Designing a nanobody against a STAS/SEC14 domain-containing protein

The surface we are covering is a patch of helices and loops on a STAS/SEC14 domain-containing protein from Celeribacter baekdonensis. Aromatic and aliphatic side chains make up much of it, with a few charged ones among them. Our binder is a nanobody of 113 residues, numbered straight along the chain rather than by an antibody scheme. Nothing here comes from an assay: all structures and effects on binding are model predictions.

The target: MIRIDTLNDTALAVTLEGNITSDDIKVVETALEPMLQRPAPYGLMVDLTGFSDFTAGALFEDFRYEMSLIRRWNEFHHMSIVTDRNWVGTWVGMIQPLFPKIEIKLFGPDQRAEARAFAASVTSAPVT

The starting nanobody: QVQLQESGGGLVQPGGSLRLSCAASGTIESRLFLGWYRQAPGKERELVASILFNGITKYAESVEGRFTISRDNVKNTLYLQMNSLKPEDTAMYYCRDFVRDSWGQGTQVTVSS

This is the structural model for those sequences.
Amino acid sequence: MIRIDTLNDTALAVTLEGNITSDDIKVVETALEPMLQRPAPYGLMVDLTGFSDFTAGALFEDFRYEMSLIRRWNEFHHMSIVTDRNWVGTWVGMIQPLFPKIEIKLFGPDQRAEARAFAASVTSAPVT
Amino acid sequence: QVQLQESGGGLVQPGGSLRLSCAASGTIESRLFLGWYRQAPGKERELVASILFNGITKYAESVEGRFTISRDNVKNTLYLQMNSLKPEDTAMYYCRDFVRDSWGQGTQVTVSS
Repeated sequence: MIRIDTLNDTALAVTLEGNITSDDIKVVETALEPMLQRPAPYGLMVDLTGFSDFTAGALFEDFRYEMSLIRRWNEFHHMSIVTDRNWVGTWVGMIQPLFPKIEIKLFGPDQRAEARAFAASVTSAPVT
Repeated sequence: QVQLQESGGGLVQPGGSLRLSCAASGTIESRLFLGWYRQAPGKERELVASILFNGITKYAESVEGRFTISRDNVKNTLYLQMNSLKPEDTAMYYCRDFVRDSWGQGTQVTVSS
């Protein structure tokens, strides 16, 4: 299951709970669409504390969606990840060189307020 | 739960090659983040290579260019191709599922003349 919270016009919080299916990934896609109509940059918070696993269908759907955004990844500037699992830090170390413009920060489960603030701070005021 | 079983270890001469396999079974389809570790006698367990679902890999500096991690998503199998083996590669090799924090029982690799 995935829950979406809107932090502001250019930032979302995504909470993953249990096993994540392809339908759950489509919830994220639908929630991102209004934000992607706003001027960049964007922020994203991902809360993994309740996460168990992805189905193979979810991984395929996520890959498909990520490829549809291949020209826009540099528009995401702040990413916060809430976790208590050590593998997430190792995973971030593997992917960070591929996304040098994304500032990725890890937060503990008792630091959700800080994680939300970091994701939301990507844009303090859009230039109109 | 994911159950992991390694195979393909053995005795090999320096400069030789081995291919390790790790079969994953169980009711979970987690294949997001997998890796190989090794532990030599009297040393700490170290990460040798890791692979993501999308094929992104990372290697320890000591094995880069000699070892290749790969996966077969149809067979749910993780591989480690080890070429140009050296005596310092002698260790017990373990596969790991990072997301589940699951380990195999290990397979011994011994490189000696």

At the outset, the binder's CDR1 lies against the target's Phe54, Leu59, Trp87, Thr90, Trp91 and Met94. CDR2 shares Leu59, Trp91 and Met94, while CDR3 meets Trp87 and Arg85 and makes a salt bridge from Arg100 to the target's Asp53. In each round, a script applies one or two swaps to the running best, and we compare the result with it.

Round 1. We begin with Phe33→Arg/Lys58→Asp. Phe33, in CDR1, rests on the target's Thr90, Trp91 and Met94, and Lys58, in CDR2, also lies against Met94. The pair is predicted to be very harmful. The model can no longer place the binder with confidence. Burying a charge on this greasy helix is a plausible cause, but the charge reversal at position 58 could matter as much.

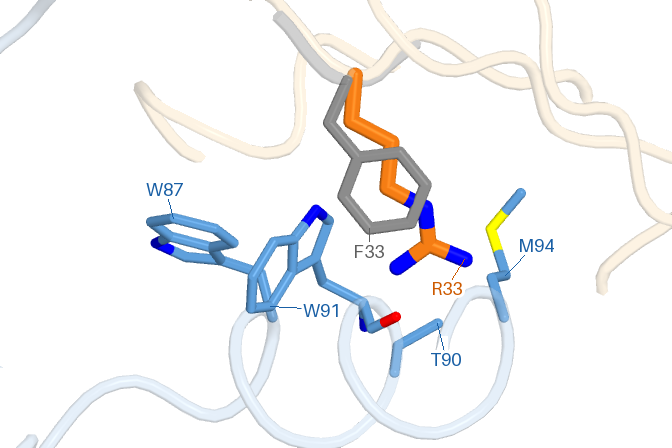
Phe33→Arg, laid onto the earlier pose beside the target's Trp87, Thr90, Trp91 and Met94, with the old side chain gray, the new one orange and target residues blue. The close-ups each come from a single predicted structure, whose polar contacts are dashed; the text counts only contacts that most of the models share.

Round 2. Next comes Phe33→Leu/Phe53→Leu, replacing the ring beside the target's Thr90, Trp91 and Met94 and the CDR2 ring that touches its Leu59. Together they are predicted to be harmless, with no real gain, so we keep the starting design. Each leucine holds those same partners, and the binder's Phe98 picks up the target's Thr90. A smaller hydrophobic side chain apparently suffices at both sites.

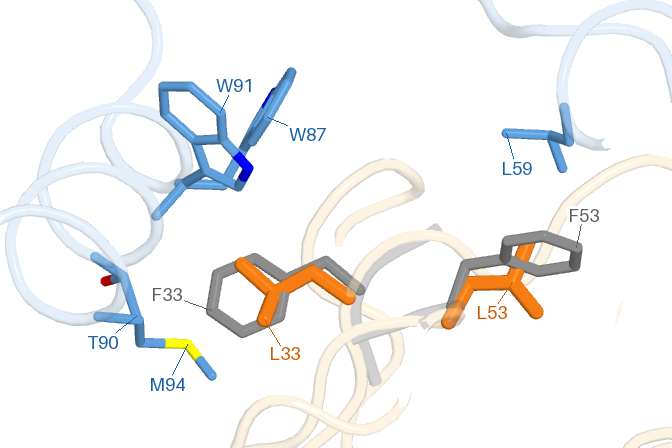
Phe33→Leu/Phe53→Leu with the target's Leu59, Trp87, Thr90, Trp91 and Met94.

Round 3. In CDR3 we try Val99→Asn/Asp101→Lys. Val99 leans on the target's Trp87 and hydrogen-bonds through its backbone to Arg85, while Asp101 has no lasting partner on the target. This combination is predicted to be severely damaging. No reliable binding arrangement emerges. A polar amide may suit the tryptophan poorly, though the new charge at position 101 could also disturb the loop.

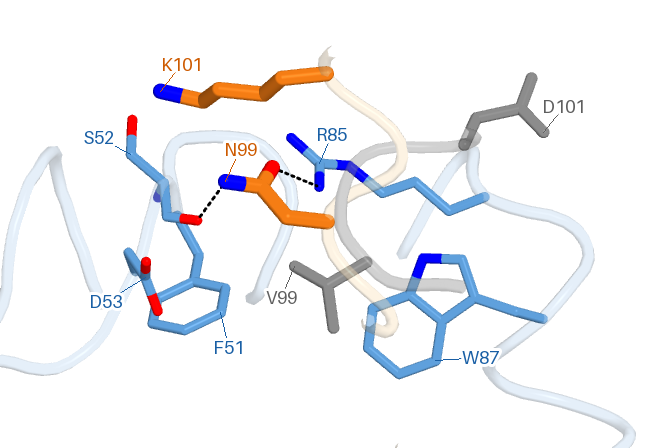
Val99→Asn/Asp101→Lys near the target's Phe51, Ser52, Asp53, Arg85 and Trp87.

Round 4. Now take Phe33→Leu/Ile56→Leu. Phe33 sits on the target's Thr90, Trp91 and Met94, and Ile56, in CDR2, only grazes Met94 and Leu98. The prediction is that these swaps are helpful, and both enter the running best. Leu33 keeps the old partners, and Leu56 settles against Met94. Elsewhere, the binder's Ser30, Phe53 and Phe98 gain the target's Phe54, Phe60 and Thr90, respectively. Leucine's different branching may fit better at position 56, but neither swap is tested alone.

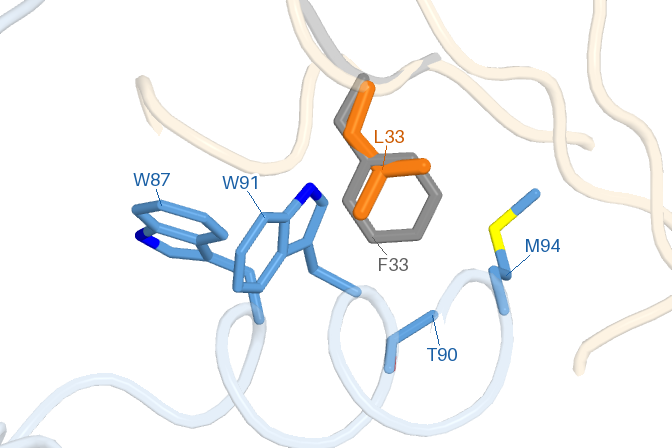
Phe33→Leu beside the target's Trp87, Thr90, Trp91 and Met94.

Round 5. Here we make Glu29→Arg/Phe53→Tyr. Glu29, in CDR1, makes no consistent contact, and Phe53 now lies among the target's Leu59, Phe60, Phe63, Arg64 and Met67. The pair is predicted to be advantageous, and we carry both forward. Tyr53 keeps Leu59 and Phe63 and hydrogen-bonds to the target's Asp62, while Arg29 just brushes its Ala56 and Leu59. The binder's Ser30 leaves the target's Asp53 and Phe54 for Ala56, and the binder's Asn54 meets Phe63. A ring with a hydroxyl seems well matched to this partly greasy, partly acidic helix, although the arginine may contribute too.

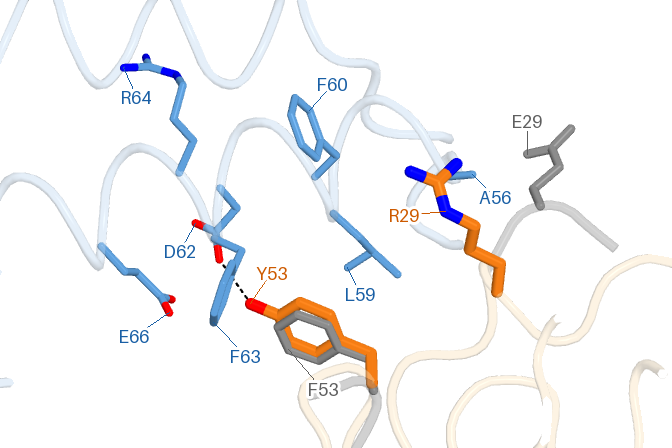
Glu29→Arg/Phe53→Tyr with the target's Ala56, Leu59, Asp62, Phe63 and Glu66.

Round 6. Consider Ser30→Thr/Leu56→His. Ser30 touches the target's Ala56, and Leu56 by now nestles against its Met94, Ile95 and Leu98. These swaps are predicted to be strongly harmful. Thr30 retains Ala56. His56 keeps Met94 and Leu98 and even hydrogen-bonds to the Met94 backbone, but it loses Ile95. Perhaps that bond cannot repay putting a polar ring into an aliphatic patch, though we cannot clear the threonine of blame.

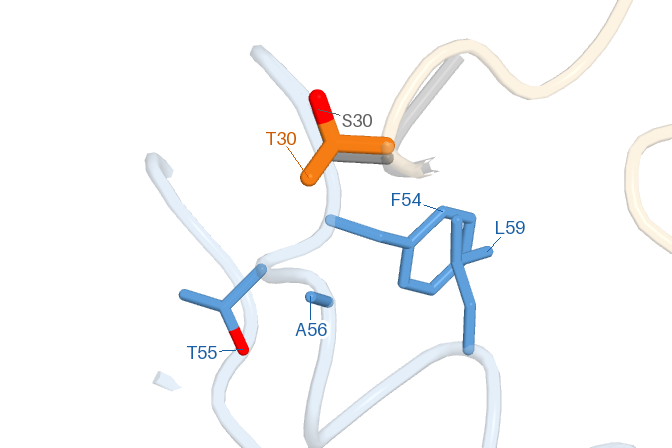
Ser30→Thr near the target's Phe54, Thr55, Ala56 and Leu59.

Round 7. The swap is Lys58→Tyr. The lysine lies along the target's Met94 and hydrogen-bonds to the backbone of Gly93. On its own, this change is predicted to be highly damaging. Tyrosine still touches Met94, but the Gly93 bond is gone, as is the backbone bond from the binder's Val99 to the target's Arg85. Lysine probably fits because its flexible chain covers the methionine while its tip reaches the backbone.

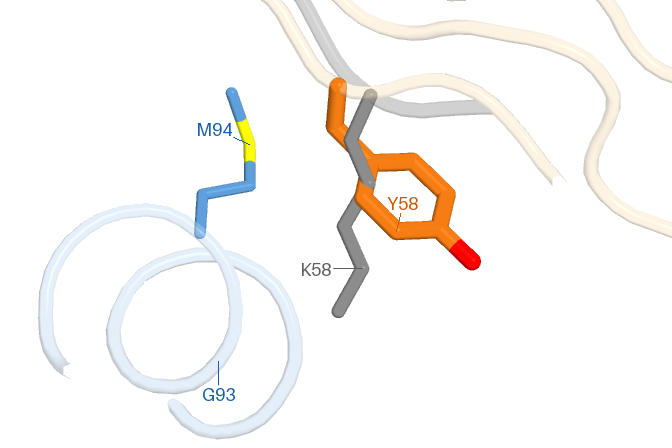
Lys58→Tyr beside the target's Gly93 and Met94.

Round 8. We turn to Ser30→Lys/Tyr53→Arg. Ser30 contacts the target's Ala56, and Tyr53 rests on Leu59 and Phe63 while bonding to Asp62. The result is predicted to be harmful. Lys30 stays with Ala56, but Arg53 only skims the target's Phe54 and Leu59, without pairing with the nearby acid. The binder's Leu32, Asn54 and Leu56 also lose the target's Phe54, Phe63 and Ile95, respectively. Removing the ring may loosen the whole fit, with the lysine's share unknown.

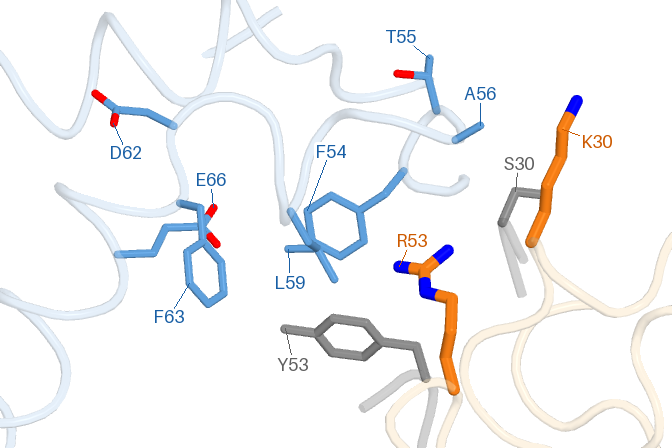
Ser30→Lys/Tyr53→Arg with the target's Phe54, Ala56, Leu59, Asp62 and Phe63.

Round 9. With Leu32→Ile, we alter the CDR1 residue that touches the target's Phe54 and Trp87. It is predicted to be damaging. Isoleucine keeps Phe54 but trades Trp87 for Phe51. The binder's Arg29 gains the target's Phe60, yet Tyr53 loses its bond to Asp62 and Leu56 slips off Ile95. Since the two side chains are isomers, shape is the likely explanation: branching close to the backbone may keep this one from reaching the tryptophan.

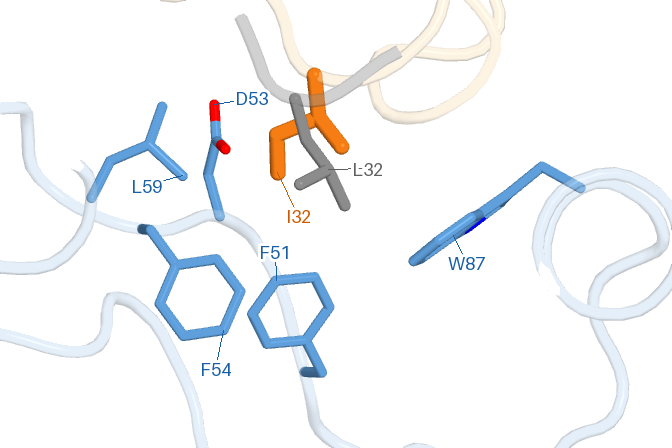
Leu32→Ile among the target's Phe51, Phe54, Leu59 and Trp87.

Round 10. The same sites feature in Leu32→Met/Tyr53→Arg. Leu32 spans the target's Phe54 and Trp87, and Tyr53 engages Leu59, Phe63 and Asp62. The model predicts this pair to be very harmful. Met32 holds only Trp87, and Arg53 hardly reaches Leu59 and Phe63. The binder's Ser30 and Asn54 come away from the target's Ala56 and Phe63. Arginine again looks like a poor substitute for the ring, although it has never been tried alone.

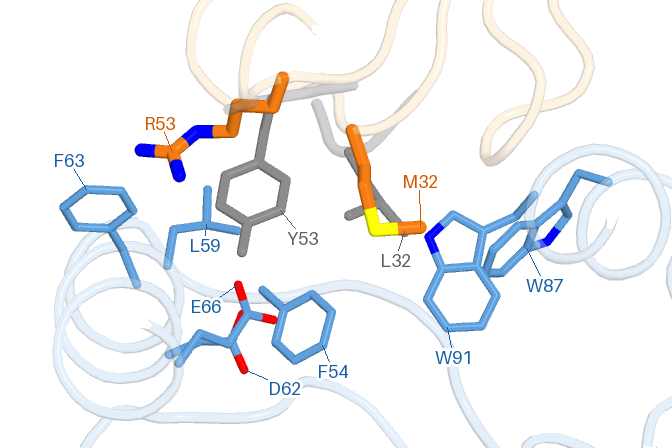
Leu32→Met/Tyr53→Arg near the target's Phe54, Leu59, Asp62, Phe63 and Trp87.

Round 11. Val99→Ala trims the side chain that leans on the target's Trp87, at the residue whose backbone bonds to Arg85. This swap is predicted to be severely damaging. The model finds no trustworthy placement for the binder. Alanine could in principle make the same backbone bond, so we infer that valine's branched, nonpolar bulk matters, either for filling the space or for shaping the loop.

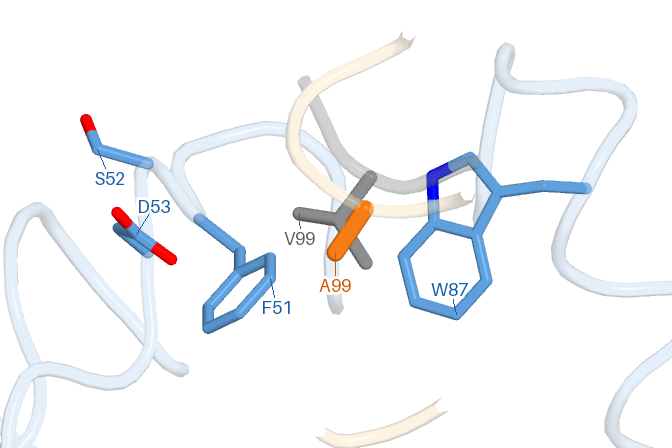
Val99→Ala beside the target's Phe51, Ser52, Asp53 and Trp87.

Round 12. Next is Arg29→His/Val99→Lys. Arg29 lightly touches the target's Ala56 and Leu59, while Val99 meets Trp87 and Arg85. Strongly harmful is the prediction for this pair. Once more, how the binder docks is left uncertain. The histidine's part is unknown, but asparagine, alanine and lysine at position 99 have all come with this result, which points to a need for valine's shape and hydrophobicity.

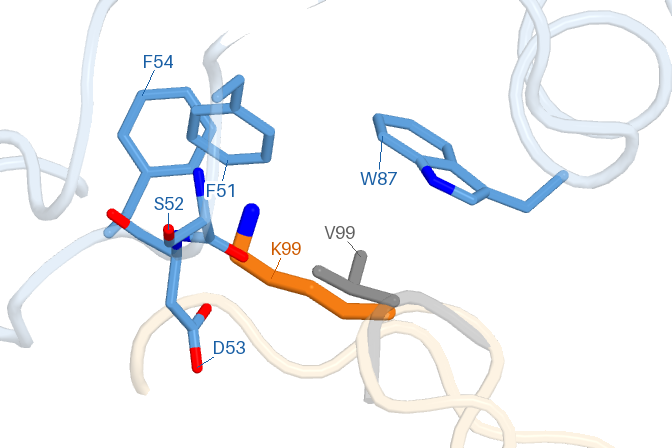
Val99→Lys, laid onto the earlier pose, near the target's Phe51, Asp53, Phe54 and Trp87.

Round 13. Leu32→Phe puts a ring where leucine contacts the target's Phe54 and Trp87. The swap is predicted to be helpful and joins the running best. Phe32 keeps both partners and adds the target's Leu59 and Trp91, although the binder's Leu52 loses Met94. The larger, flat side chain probably fills this aromatic hollow more completely than leucine or isoleucine does.

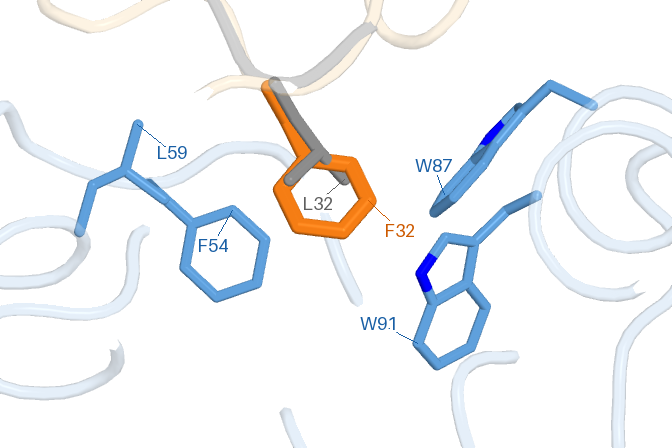
Leu32→Phe among the target's Phe54, Leu59, Trp87 and Trp91.

Round 14. We follow with Phe32→Pro/Asn54→Asp. Phe32 sits among the target's Phe54, Leu59, Trp87 and Trp91, and Asn54, in CDR2, lies against its Phe63. The two together are predicted to be highly damaging. No dependable model of the complex results. Proline removes the aromatic ring and constrains the backbone, while aspartate brings negative charge toward an acidic helix, so either could be responsible.

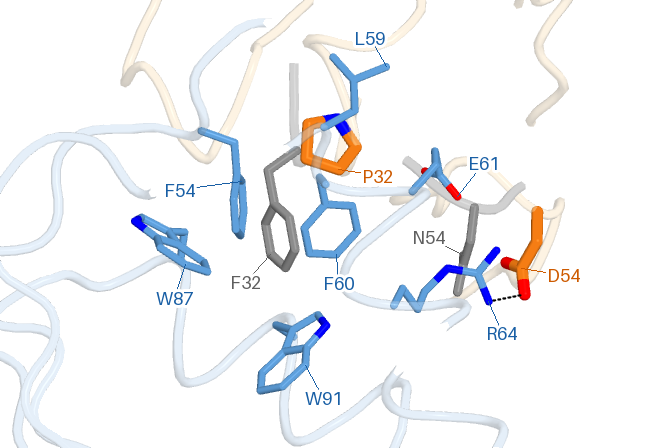
Phe32→Pro/Asn54→Asp near the target's Phe54, Leu59, Phe60, Glu61, Trp87 and Trp91.

Round 15. Now we have Phe32→Ile/Ser50→Leu. Phe32 occupies the aromatic hollow, and Ser50, in CDR2, touches the target's Met94. This variant is predicted to be very harmful. The binder docks differently, with Ile32 finding no stable partner and Leu50 lying against the target's Val27 and Thr30. Losing the ring while crowding Met94 may undo the original fit, but we cannot separate the two effects.

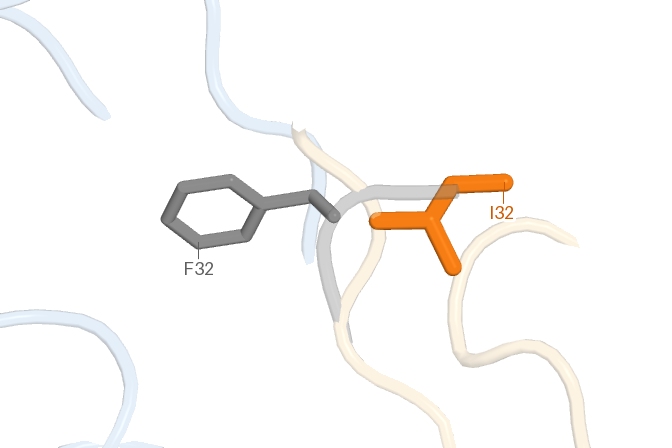
Phe32→Ile, with the old binder laid onto the new pose and no target residue close enough to draw.

Round 16. Tyr53→Glu replaces a side chain that rests on the target's Leu59 and Phe63 and now hydrogen-bonds to both Asp62 and Glu66. It is predicted to be severely damaging. Those contacts vanish, and Glu53 sits close to the like-charged Asp62, though the binder's Leu52 regains the target's Met94. Charge repulsion on top of lost hydrophobic contact is the likely reason.

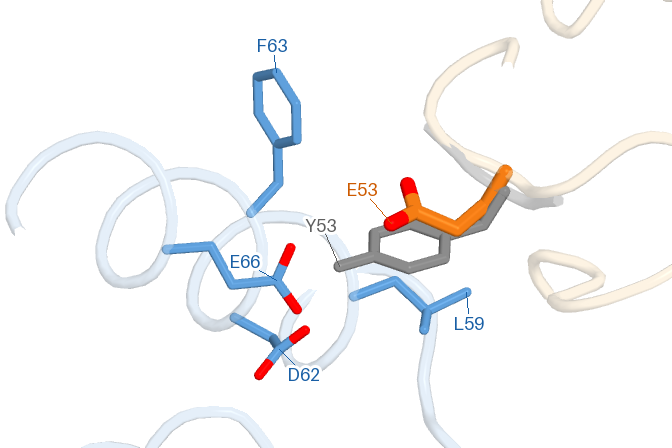
Tyr53→Glu facing the target's Leu59, Asp62, Phe63 and Glu66.

The best design overall is the one from round 13, carrying Glu29→Arg/Leu32→Phe/Phe33→Leu/Phe53→Tyr/Ile56→Leu. It is predicted to be a large improvement on the start, and its interface is modelled with confidence.

The final nanobody: QVQLQESGGGLVQPGGSLRLSCAASGTIRSRFLLGWYRQAPGKERELVASILYNGLTKYAESVEGRFTISRDNVKNTLYLQMNSLKPEDTAMYYCRDFVRDSWGQGTQVTVSS

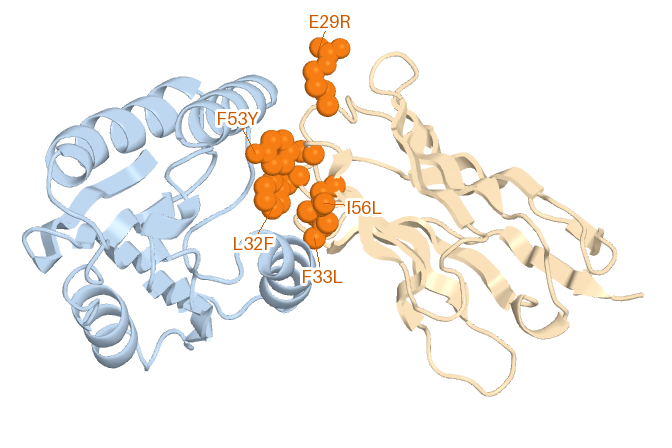
The whole final complex, with the target pale blue, the binder pale orange and the side chains that differ from the start as orange spheres.

So what does this target want from a binder? The predictions favor a hydrophobic center: phenylalanine at binder position 32 among the target's Phe54, Leu59, Trp87 and Trp91, leucine or phenylalanine at 33 against Thr90, Trp91 and Met94, and leucine at 56 against Met94, Ile95 and Leu98. They favor keeping the binder's Val99, which in the final model touches the target's Phe51, Asp53 and Trp87 and bonds through its backbone to Arg85.

Around that center, they favor side chains that combine a nonpolar body with a hydrogen-bonding tip: tyrosine at binder position 53, reaching the target's Asp62 and Glu66, and lysine at 58, reaching the Gly93 backbone. The binder's Arg100 keeps its salt bridge to the target's Asp53 in the final model, though no swap tests it.

The predictions most clearly disfavor isoleucine at binder position 32, glutamate at 53, tyrosine at 58 and alanine at 99. On the weaker evidence of paired swaps, they also argue against arginine at 33 or 53, proline at 32, extra bulk at 50 and polar side chains at 56 or 99.